# Nanobody variants against a PepSY-like domain-containing protein

The target is a PepSY-like domain-containing protein from Alistipes.

Target sequence: MKKLLFWLLALVSAAAMQACDDHDDDRHLLPHQLPQAVTEFIAQQYPGSRIIGGERERNPLYVLEVDIVDGTALREVRFDAADRWVQTKTEILLSEVPPVVLDALRASQYGTWRIDEVDHYASPAREWYRFELDDPVSGREAEVDMLPDGTLI

Starting nanobody, numbered sequentially along the chain: EVQLVESGGGLVQPGGSLTLSCAASGFTVSTYIMAWYRQAPGKKRELVAGIGVGGYTTYMDSVKGRFTISRDNAKNSVYLQMNSLRAEDTAVYYCARADLTLSSSYYDVLSWGQGTLVTVSS

A model of the two together, with the target as the first chain:
Amino acid sequence: MKKLLFWLLALVSAAAMQACDDHDDDRHLLPHQLPQAVTEFIAQQYPGSRIIGGERERNPLYVLEVDIVDGTALREVRFDAADRWVQTKTEILLSEVPPVVLDALRASQYGTWRIDEVDHYASPAREWYRFELDDPVSGREAEVDMLPDGTLI
Amino acid sequence: EVQLVESGGGLVQPGGSLTLSCAASGFTVSTYIMAWYRQAPGKKRELVAGIGVGGYTTYMDSVKGRFTISRDNAKNSVYLQMNSLRAEDTAVYYCARADLTLSSSYYDVLSWGQGTLVTVSS
Repeated sequence: MKKLLFWLLALVSAAAMQACDDHDDDRHLLPHQLPQAVTEFIAQQYPGSRIIGGERERNPLYVLEVDIVDGTALREVRFDAADRWVQTKTEILLSEVPPVVLDALRASQYGTWRIDEVDHYASPAREWYRFELDDPVSGREAEVDMLPDGTLI
Repeated sequence: EVQLVESGGGLVQPGGSLTLSCAASGFTVSTYIMAWYRQAPGKKRELVAGIGVGGYTTYMDSVKGRFTISRDNAKNSVYLQMNSLRAEDTAVYYCARADLTLSSSYYDVLSWGQGTLVTVSS
């Protein structure tokens, strides 16, 4: 959600800033600026999806993040320096989380905490769920990763 | 039919103690977040304490060390032990059944009790 709003604002800003050229030389990539291997992977893996754009990252795991709309899903598809797929993050609804994962979270030390966001992650090796949590009483925050079988990582 | 019946409220002097009880029926307390809220006159209802499915607890800062939430699964009941009571603890106390949520800074409360009045007055 926040990432898509940022891209919409960036596109509006780029149009409004035709007299000021600071978006063309940075981390943001328009769809036609993406490597062919990246766009081909996305077309094959997410047929019918629409590429919004990309961003260069300085991150030990990936260097390129591509935002796509896939039906109603918003996905961040991430690639390494060799344009190989590393992982895809999708923001999901709590109703899309397997019951066994939710039951394990309820039983954990975070069972009284509020869920701010839940994301599904897929990679070549595995998938997992990431919860952004806060304790509504103390204000403490945590990020918790869980496998589809309910194991906390 | 889900029911939450609070008891144990009353008048107590500052520094005193009370134990609130919440007897639940129509569901199993160990499968939900159970919580105590309170509402003082003219104030918004606020979360006081919660106990999760796994038995972990949370407390608002002003009651930590003074209040203890507990659960008795055999009796399907939840308790709030209140010690070192202060005038500002005066409120109607509500038992609540809740679950995890994305919706707000409070739990999504599924069921409320009718409340029990605690008055701390000299």

All the structures and binding outcomes here are computed predictions, not measurements.

## Gly52Leu, Tyr56Gln and Tyr59Ile

The CDR2 replacements Gly52Leu, Tyr56Gln and Tyr59Ile give a mutant that ranks far lower than the start and has no reliable pose. Binder Gly52 lies at the edge of target Gly111 and Thr112, where leucine may not fit. Glutamine also removes the ring that Tyr56 rests on target Ser108 and Gln109. Either could matter, whereas Tyr59 only grazes target Val137.

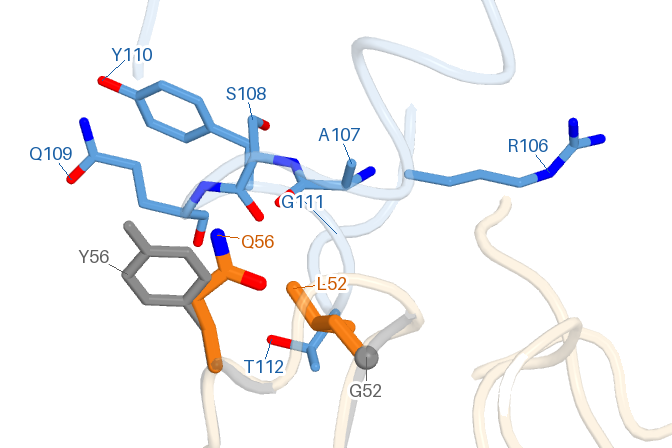
Tyr56Gln and Gly52Leu are overlaid on the earlier pose near target Ser108 to Thr112, with old side chains gray, new ones orange and target residues blue. Throughout, dashed lines are the polar contacts of just the one model drawn; the discussion ignores those that don't recur across predictions.

## Val53Leu, Thr101Ile and Ser104Asp

Predicted affinity decreases sharply from the start with Val53Leu, Thr101Ile and Ser104Asp, and the binding mode becomes uncertain. In CDR2, Val53 sits against target Arg106 and Ala107, which a longer leucine might crowd. In CDR3, Thr101 makes a main-chain hydrogen bond to target Ile115 that isoleucine could in principle keep, and Ser104 just brushes target Arg114. These contacts single out no cause.

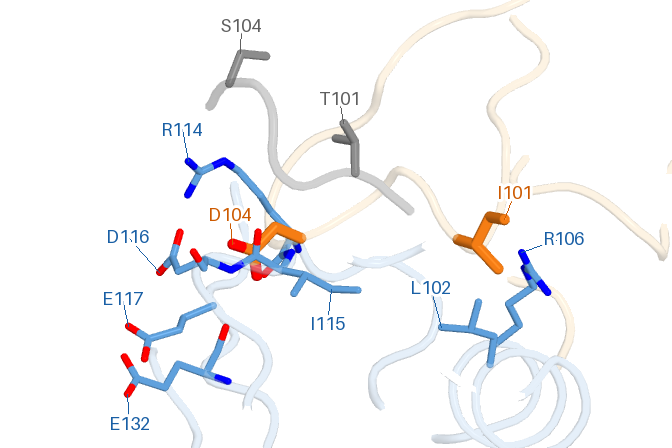
Ser104Asp and Thr101Ile are superimposed on the earlier pose beside target Arg114, Ile115, Asp116 and Glu117.

## Gly52Ala, Thr58Val and Leu100Lys

With Gly52Ala, Thr58Val and Leu100Lys, the modelled interaction gets much weaker than the start's, and no convincing complex forms. CDR3 Leu100 nestles among target Leu105, Arg106 and Ile115, so lysine would bring a positive charge into a greasy site beside an arginine. Valine lacks the hydroxyl for Thr58's hydrogen bond to target Asp135, and Ala52 adds a methyl near target Gly111. The lysine is the likeliest culprit, though it is not isolated.

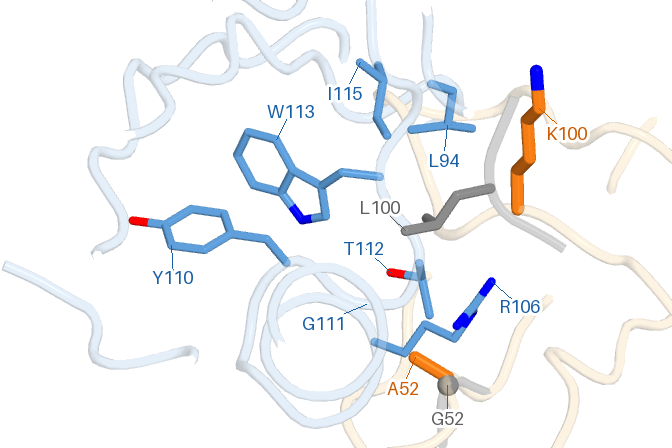
Leu100Lys and Gly52Ala are placed on the earlier pose among target Arg106, Gly111, Thr112 and Ile115.

## Ile33Asn, Thr101Glu and Ser104Glu

The mutant carrying Ile33Asn, Thr101Glu and Ser104Glu ranks far below the start and cannot be placed with confidence. CDR1 Ile33 covers target Gly111, a job that polar asparagine may do poorly. The glutamates replace neutral residues near target Arg114 and Ile115. That strand continues into Asp116 and Glu117, so repulsion could offset any attraction to the arginine.

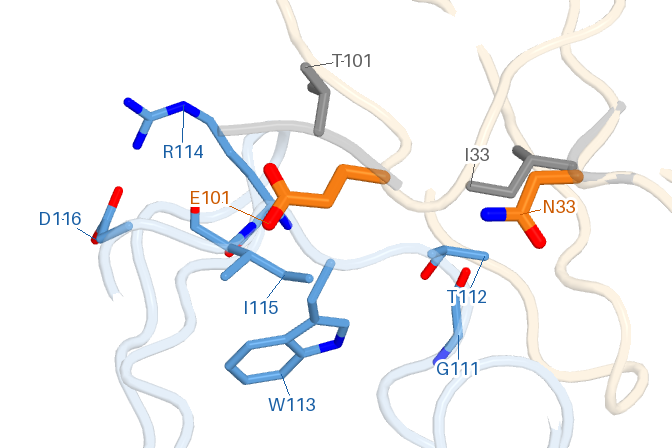
Thr101Glu and Ile33Asn are overlaid on the earlier pose along target Gly111 to Asp116.

## Ile33Phe, Gly54Asn and Leu100Phe

Ile33Phe, Gly54Asn and Leu100Phe together decrease predicted affinity greatly, leaving the start as the running best. The pose is unresolved, but all three add bulk. Rigid rings may not fit where binder Ile33 meets target Gly111 or where Leu100 meets target Leu105, Arg106 and Ile115. Asn54 adds a side chain where glycine skims target Arg106 and Ala107.

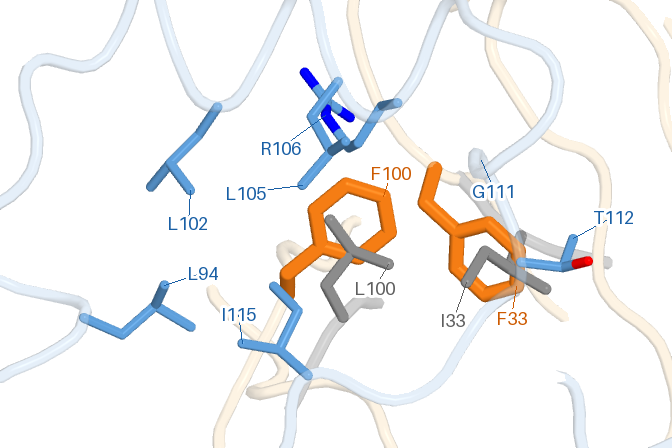
Leu100Phe and Ile33Phe are shown with target Leu105, Arg106, Gly111 and Ile115.

## Gly52Ser, Ser103Gly and Ser104Gln

Combining Gly52Ser, Ser103Gly and Ser104Gln gives a mutant that ranks higher than the start and becomes the running best. Ser52 settles against target Gly111, which binder Leu100 now also reaches. Ser103 had no persistent contact, but the Gly103 backbone hydrogen-bonds to target Arg114 and to the main chain of Ile115. Glycine's conformational freedom plausibly lets CDR3 lie along this strand, although the credit cannot be divided. Gln104, like the serine before it, only brushes target Arg114.

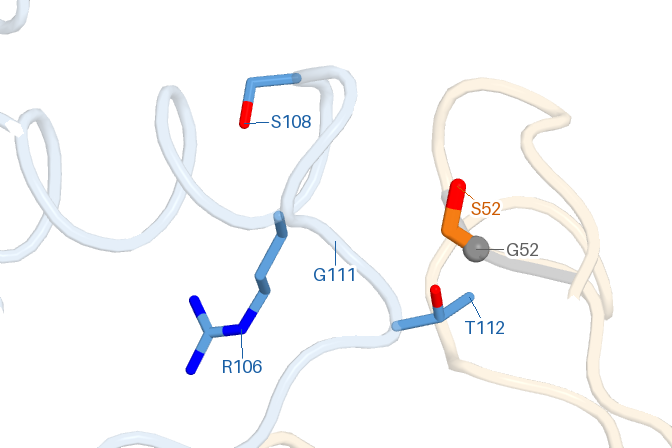
Gly52Ser appears beside target Gly111 and Thr112.

## Ser52Tyr, Val53Tyr and Tyr59Lys

The modelled interaction with Ser52Tyr, Val53Tyr and Tyr59Lys is far weaker than that of the running best, and the pose is unreliable. Compact Ser52 and Val53 lie directly against target Gly111 and Arg106, respectively, so adjacent tyrosines probably push CDR2 away. Position 59 has only a glancing contact with target Val137 to lose.

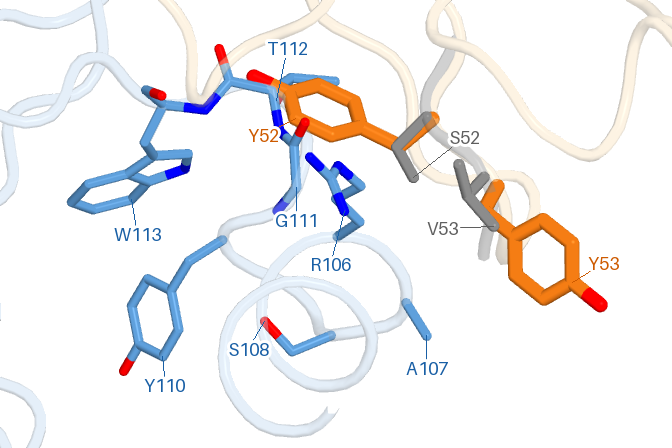
Val53Tyr and Ser52Tyr are superimposed on the earlier pose near target Arg106, Ala107, Gly111 and Thr112.

## Thr58Glu, Leu100Phe and Gln104Ser

Thr58Glu, Leu100Phe and Gln104Ser rank much lower than the running best, with no dependable placement. Binder Thr58 rests on target Thr112, and a glutamate there could repel nearby Asp135. Phenylalanine again replaces the closely surrounded Leu100 in a losing mutant, suggesting that shape matters there as well as hydrophobicity. Gln104 has little contact to give up.

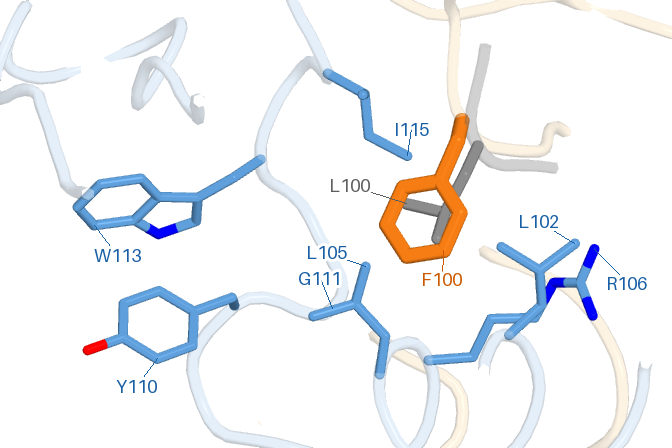
Leu100Phe is drawn among target Leu105, Arg106, Gly111 and Ile115.

## Thr58Gln, Tyr59Arg and Thr101Asn

With Thr58Gln, Tyr59Arg and Thr101Asn, predicted affinity increases, and all three enter the running best. Where Thr58 simply leans on target Thr112, the longer glutamine also reaches Val137 and hydrogen-bonds to Asp135 and the Thr112 backbone. Arg59 stays marginal to target Val137, and Asn101 keeps the main-chain bond to target Ile115. The visible gains are at position 58, but that does not establish them as the cause.

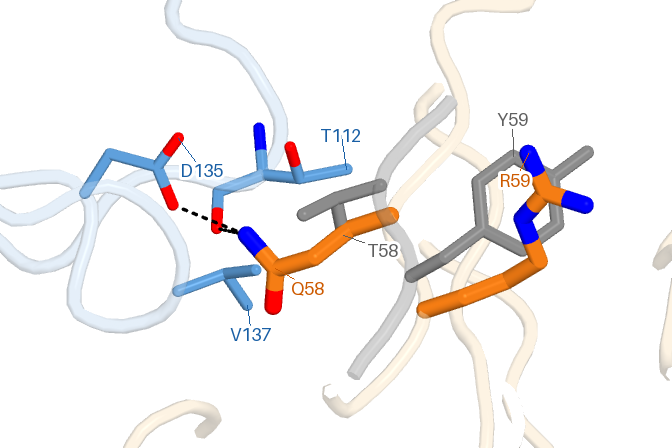
Thr58Gln and Tyr59Arg are shown with target Thr112, Asp135 and Val137.

## Leu102Val, Gln104Ser and Tyr106Gly

The CDR3 replacements Leu102Val, Gln104Ser and Tyr106Gly make the modelled interaction much weaker. In the running best, binder Leu102 spans target Leu94 and Ile115 through Val118, whereas valine reaches only Ile115. The backbone hydrogen bond that Gln104 now makes to target Arg114 disappears, as does most of Tyr106's contact with target Pro136. Binder Leu100 also loses target Leu105 and Gly111, and Gly103 its bond to target Ile115, suggesting that the whole loop loosens.

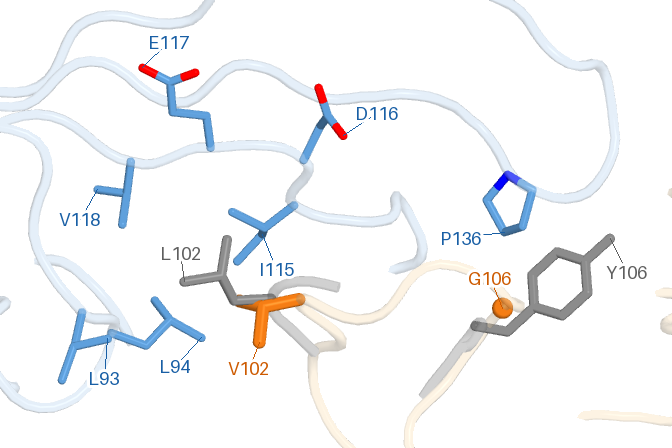
Leu102Val and Tyr106Gly appear with target Leu94, Ile115 to Val118, and Pro136.

## Gln58Thr, Asn101Thr and Tyr107Trp

The mutant with Gln58Thr, Asn101Thr and Tyr107Trp ranks higher and takes over as the running best. Restored Thr58 keeps only its packing against target Thr112, and Thr101 lacks the bond to target Ile115. Trp107, however, adds a hydrogen bond to the target Thr112 backbone while retaining tyrosine's packing. Binder Tyr106 bonds to that backbone too, and gains target Val137. Better seating of this aromatic pair may outweigh the losses, and Gln58's extra bonds are evidently dispensable here.

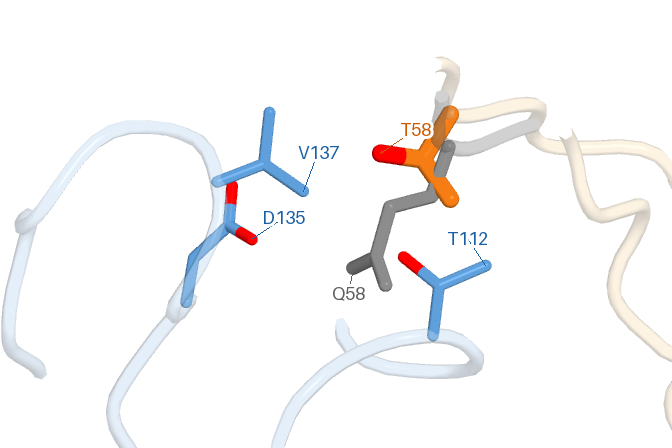
Gln58Thr is drawn beside target Thr112, Asp135 and Val137.

## Val53Leu, Thr58Arg and Tyr106Gly

Val53Leu, Thr58Arg and Tyr106Gly bring a large decrease in predicted affinity from the running best, and no trustworthy pose. Glycine removes the Tyr106 ring from target Trp113, Pro136 and Val137, probably a substantial cost. Larger side chains at binder positions 53 and 58 might also crowd target Arg106 and Thr112.

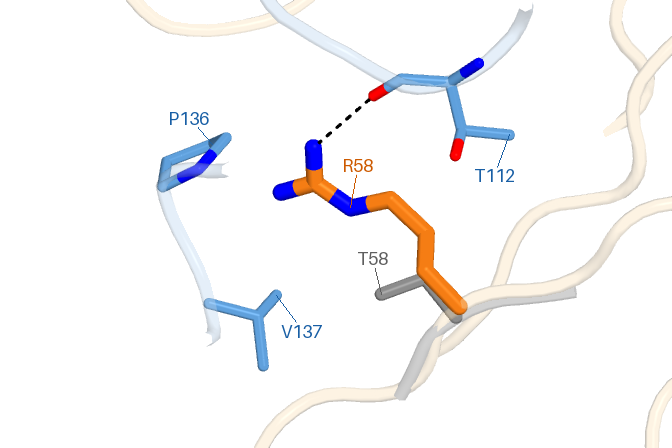
Thr58Arg is shown near target Thr112, Pro136 and Val137.

## Arg59Asp, Asp99Tyr and Tyr106Phe

After Arg59Asp, Asp99Tyr and Tyr106Phe, the nanobody ranks far lower than the running best, and its placement is uncertain. Tyrosine cannot replace the salt bridge from CDR3 Asp99 to target Arg106. Phe106 keeps a ring but lacks the hydroxyl that presumably bonds to the target Thr112 backbone, while Asp59 reverses a charge at the rim. The lost polar interactions are the most direct explanation, though neither is tested alone.

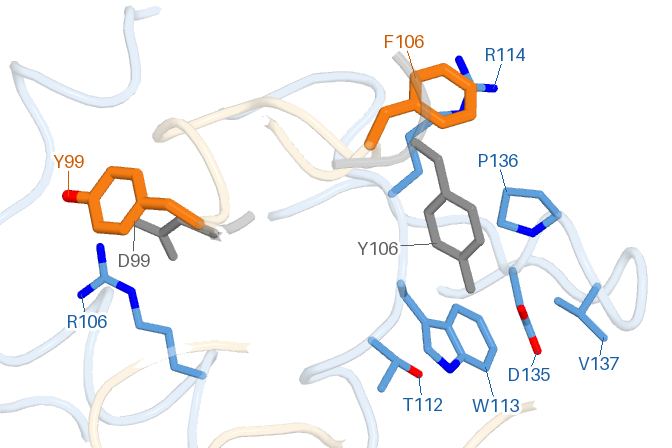
Tyr106Phe and Asp99Tyr are overlaid on the earlier pose with target Arg106, Thr112, Trp113 and Pro136.

## Thr58Arg, Gln104Gly and Tyr106Ser

With Thr58Arg, Gln104Gly and Tyr106Ser, the modelled interaction gets far weaker, so the running best stands. Arg58 is accommodated, adding contact with target Val137 and a hydrogen bond to the Thr112 backbone. But Gly104 loses the backbone bond to target Arg114, and Ser106 holds none of tyrosine's contacts. The damage therefore seems to lie in CDR3.

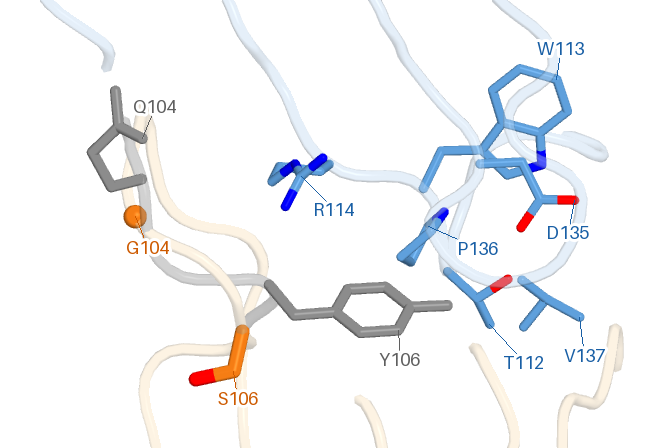
Tyr106Ser and Gln104Gly appear with target Thr112 to Arg114 and Asp135 to Val137.

## Val53Ala, Tyr56Val and Leu100Ile

For Val53Ala, Tyr56Val and Leu100Ile, predicted affinity decreases steeply from the running best. Ala53 still meets target Arg106, while Val56 keeps target Gln109 but loses Ser108. Ile100, branching closer to the backbone than leucine, retains target Leu105, Arg106 and Ile115 but misses Gly111. These modest contact changes do not fully explain so large a drop.

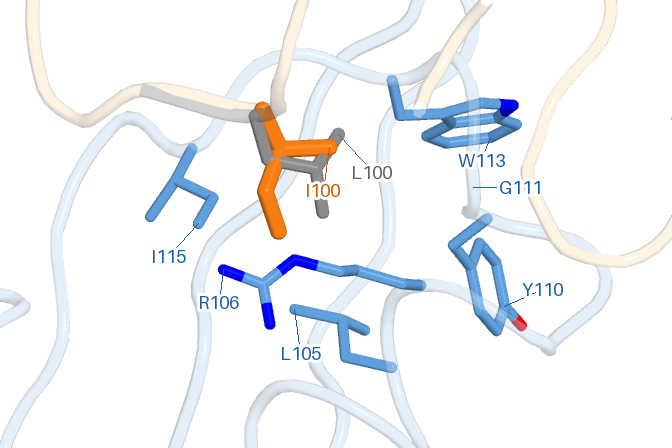
Leu100Ile is drawn among target Leu105, Arg106, Gly111 and Ile115.

## Gly52Ser, Tyr59Arg, Ser103Gly, Ser104Gln and Tyr107Trp together

The best design overall differs from the start by these five replacements. It ranks far higher than the start and has a confidently predicted interface.

Final sequence: EVQLVESGGGLVQPGGSLTLSCAASGFTVSTYIMAWYRQAPGKKRELVAGISVGGYTTRMDSVKGRFTISRDNAKNSVYLQMNSLRAEDTAVYYCARADLTLGQSYWDVLSWGQGTLVTVSS

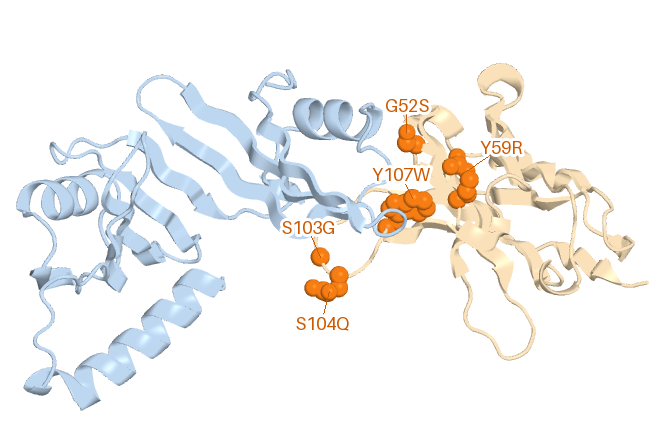
The final complex shows the target in pale blue and the binder in pale orange, with side chains that differ from the start as orange spheres.

## What the predictions favor

Because the replacements come in threes, preferences at single positions are inferences. The predictions favor an interface carried mainly by CDR3: an acid at binder position 99 for target Arg106, and leucines at 100 and 102 for the hydrophobic surface around target Leu94, Leu105 and Ile115. Flexible Gly103 and its neighbor Gln104 offer backbone hydrogen bonds to the target strand at Arg114 and Ile115. Aromatics able to donate hydrogen bonds, Tyr106 and Trp107, engage target Thr112, with the tyrosine also covering Trp113, Pro136 and Val137.

In CDR2, the models prefer compact residues at 52 and 53 against target Gly111 and Arg106, and a tyrosine at 56 over target Ser108 and Gln109. Binder positions 58 and 101 accept more than one neutral polar side chain, and peripheral 59 accepts arginine. The predictions disfavor combinations that add much bulk at 52 or 53, replace Ile33, Tyr56, Asp99 or Leu100, shorten Leu102 or Tyr106, or place acids at 101 and 104.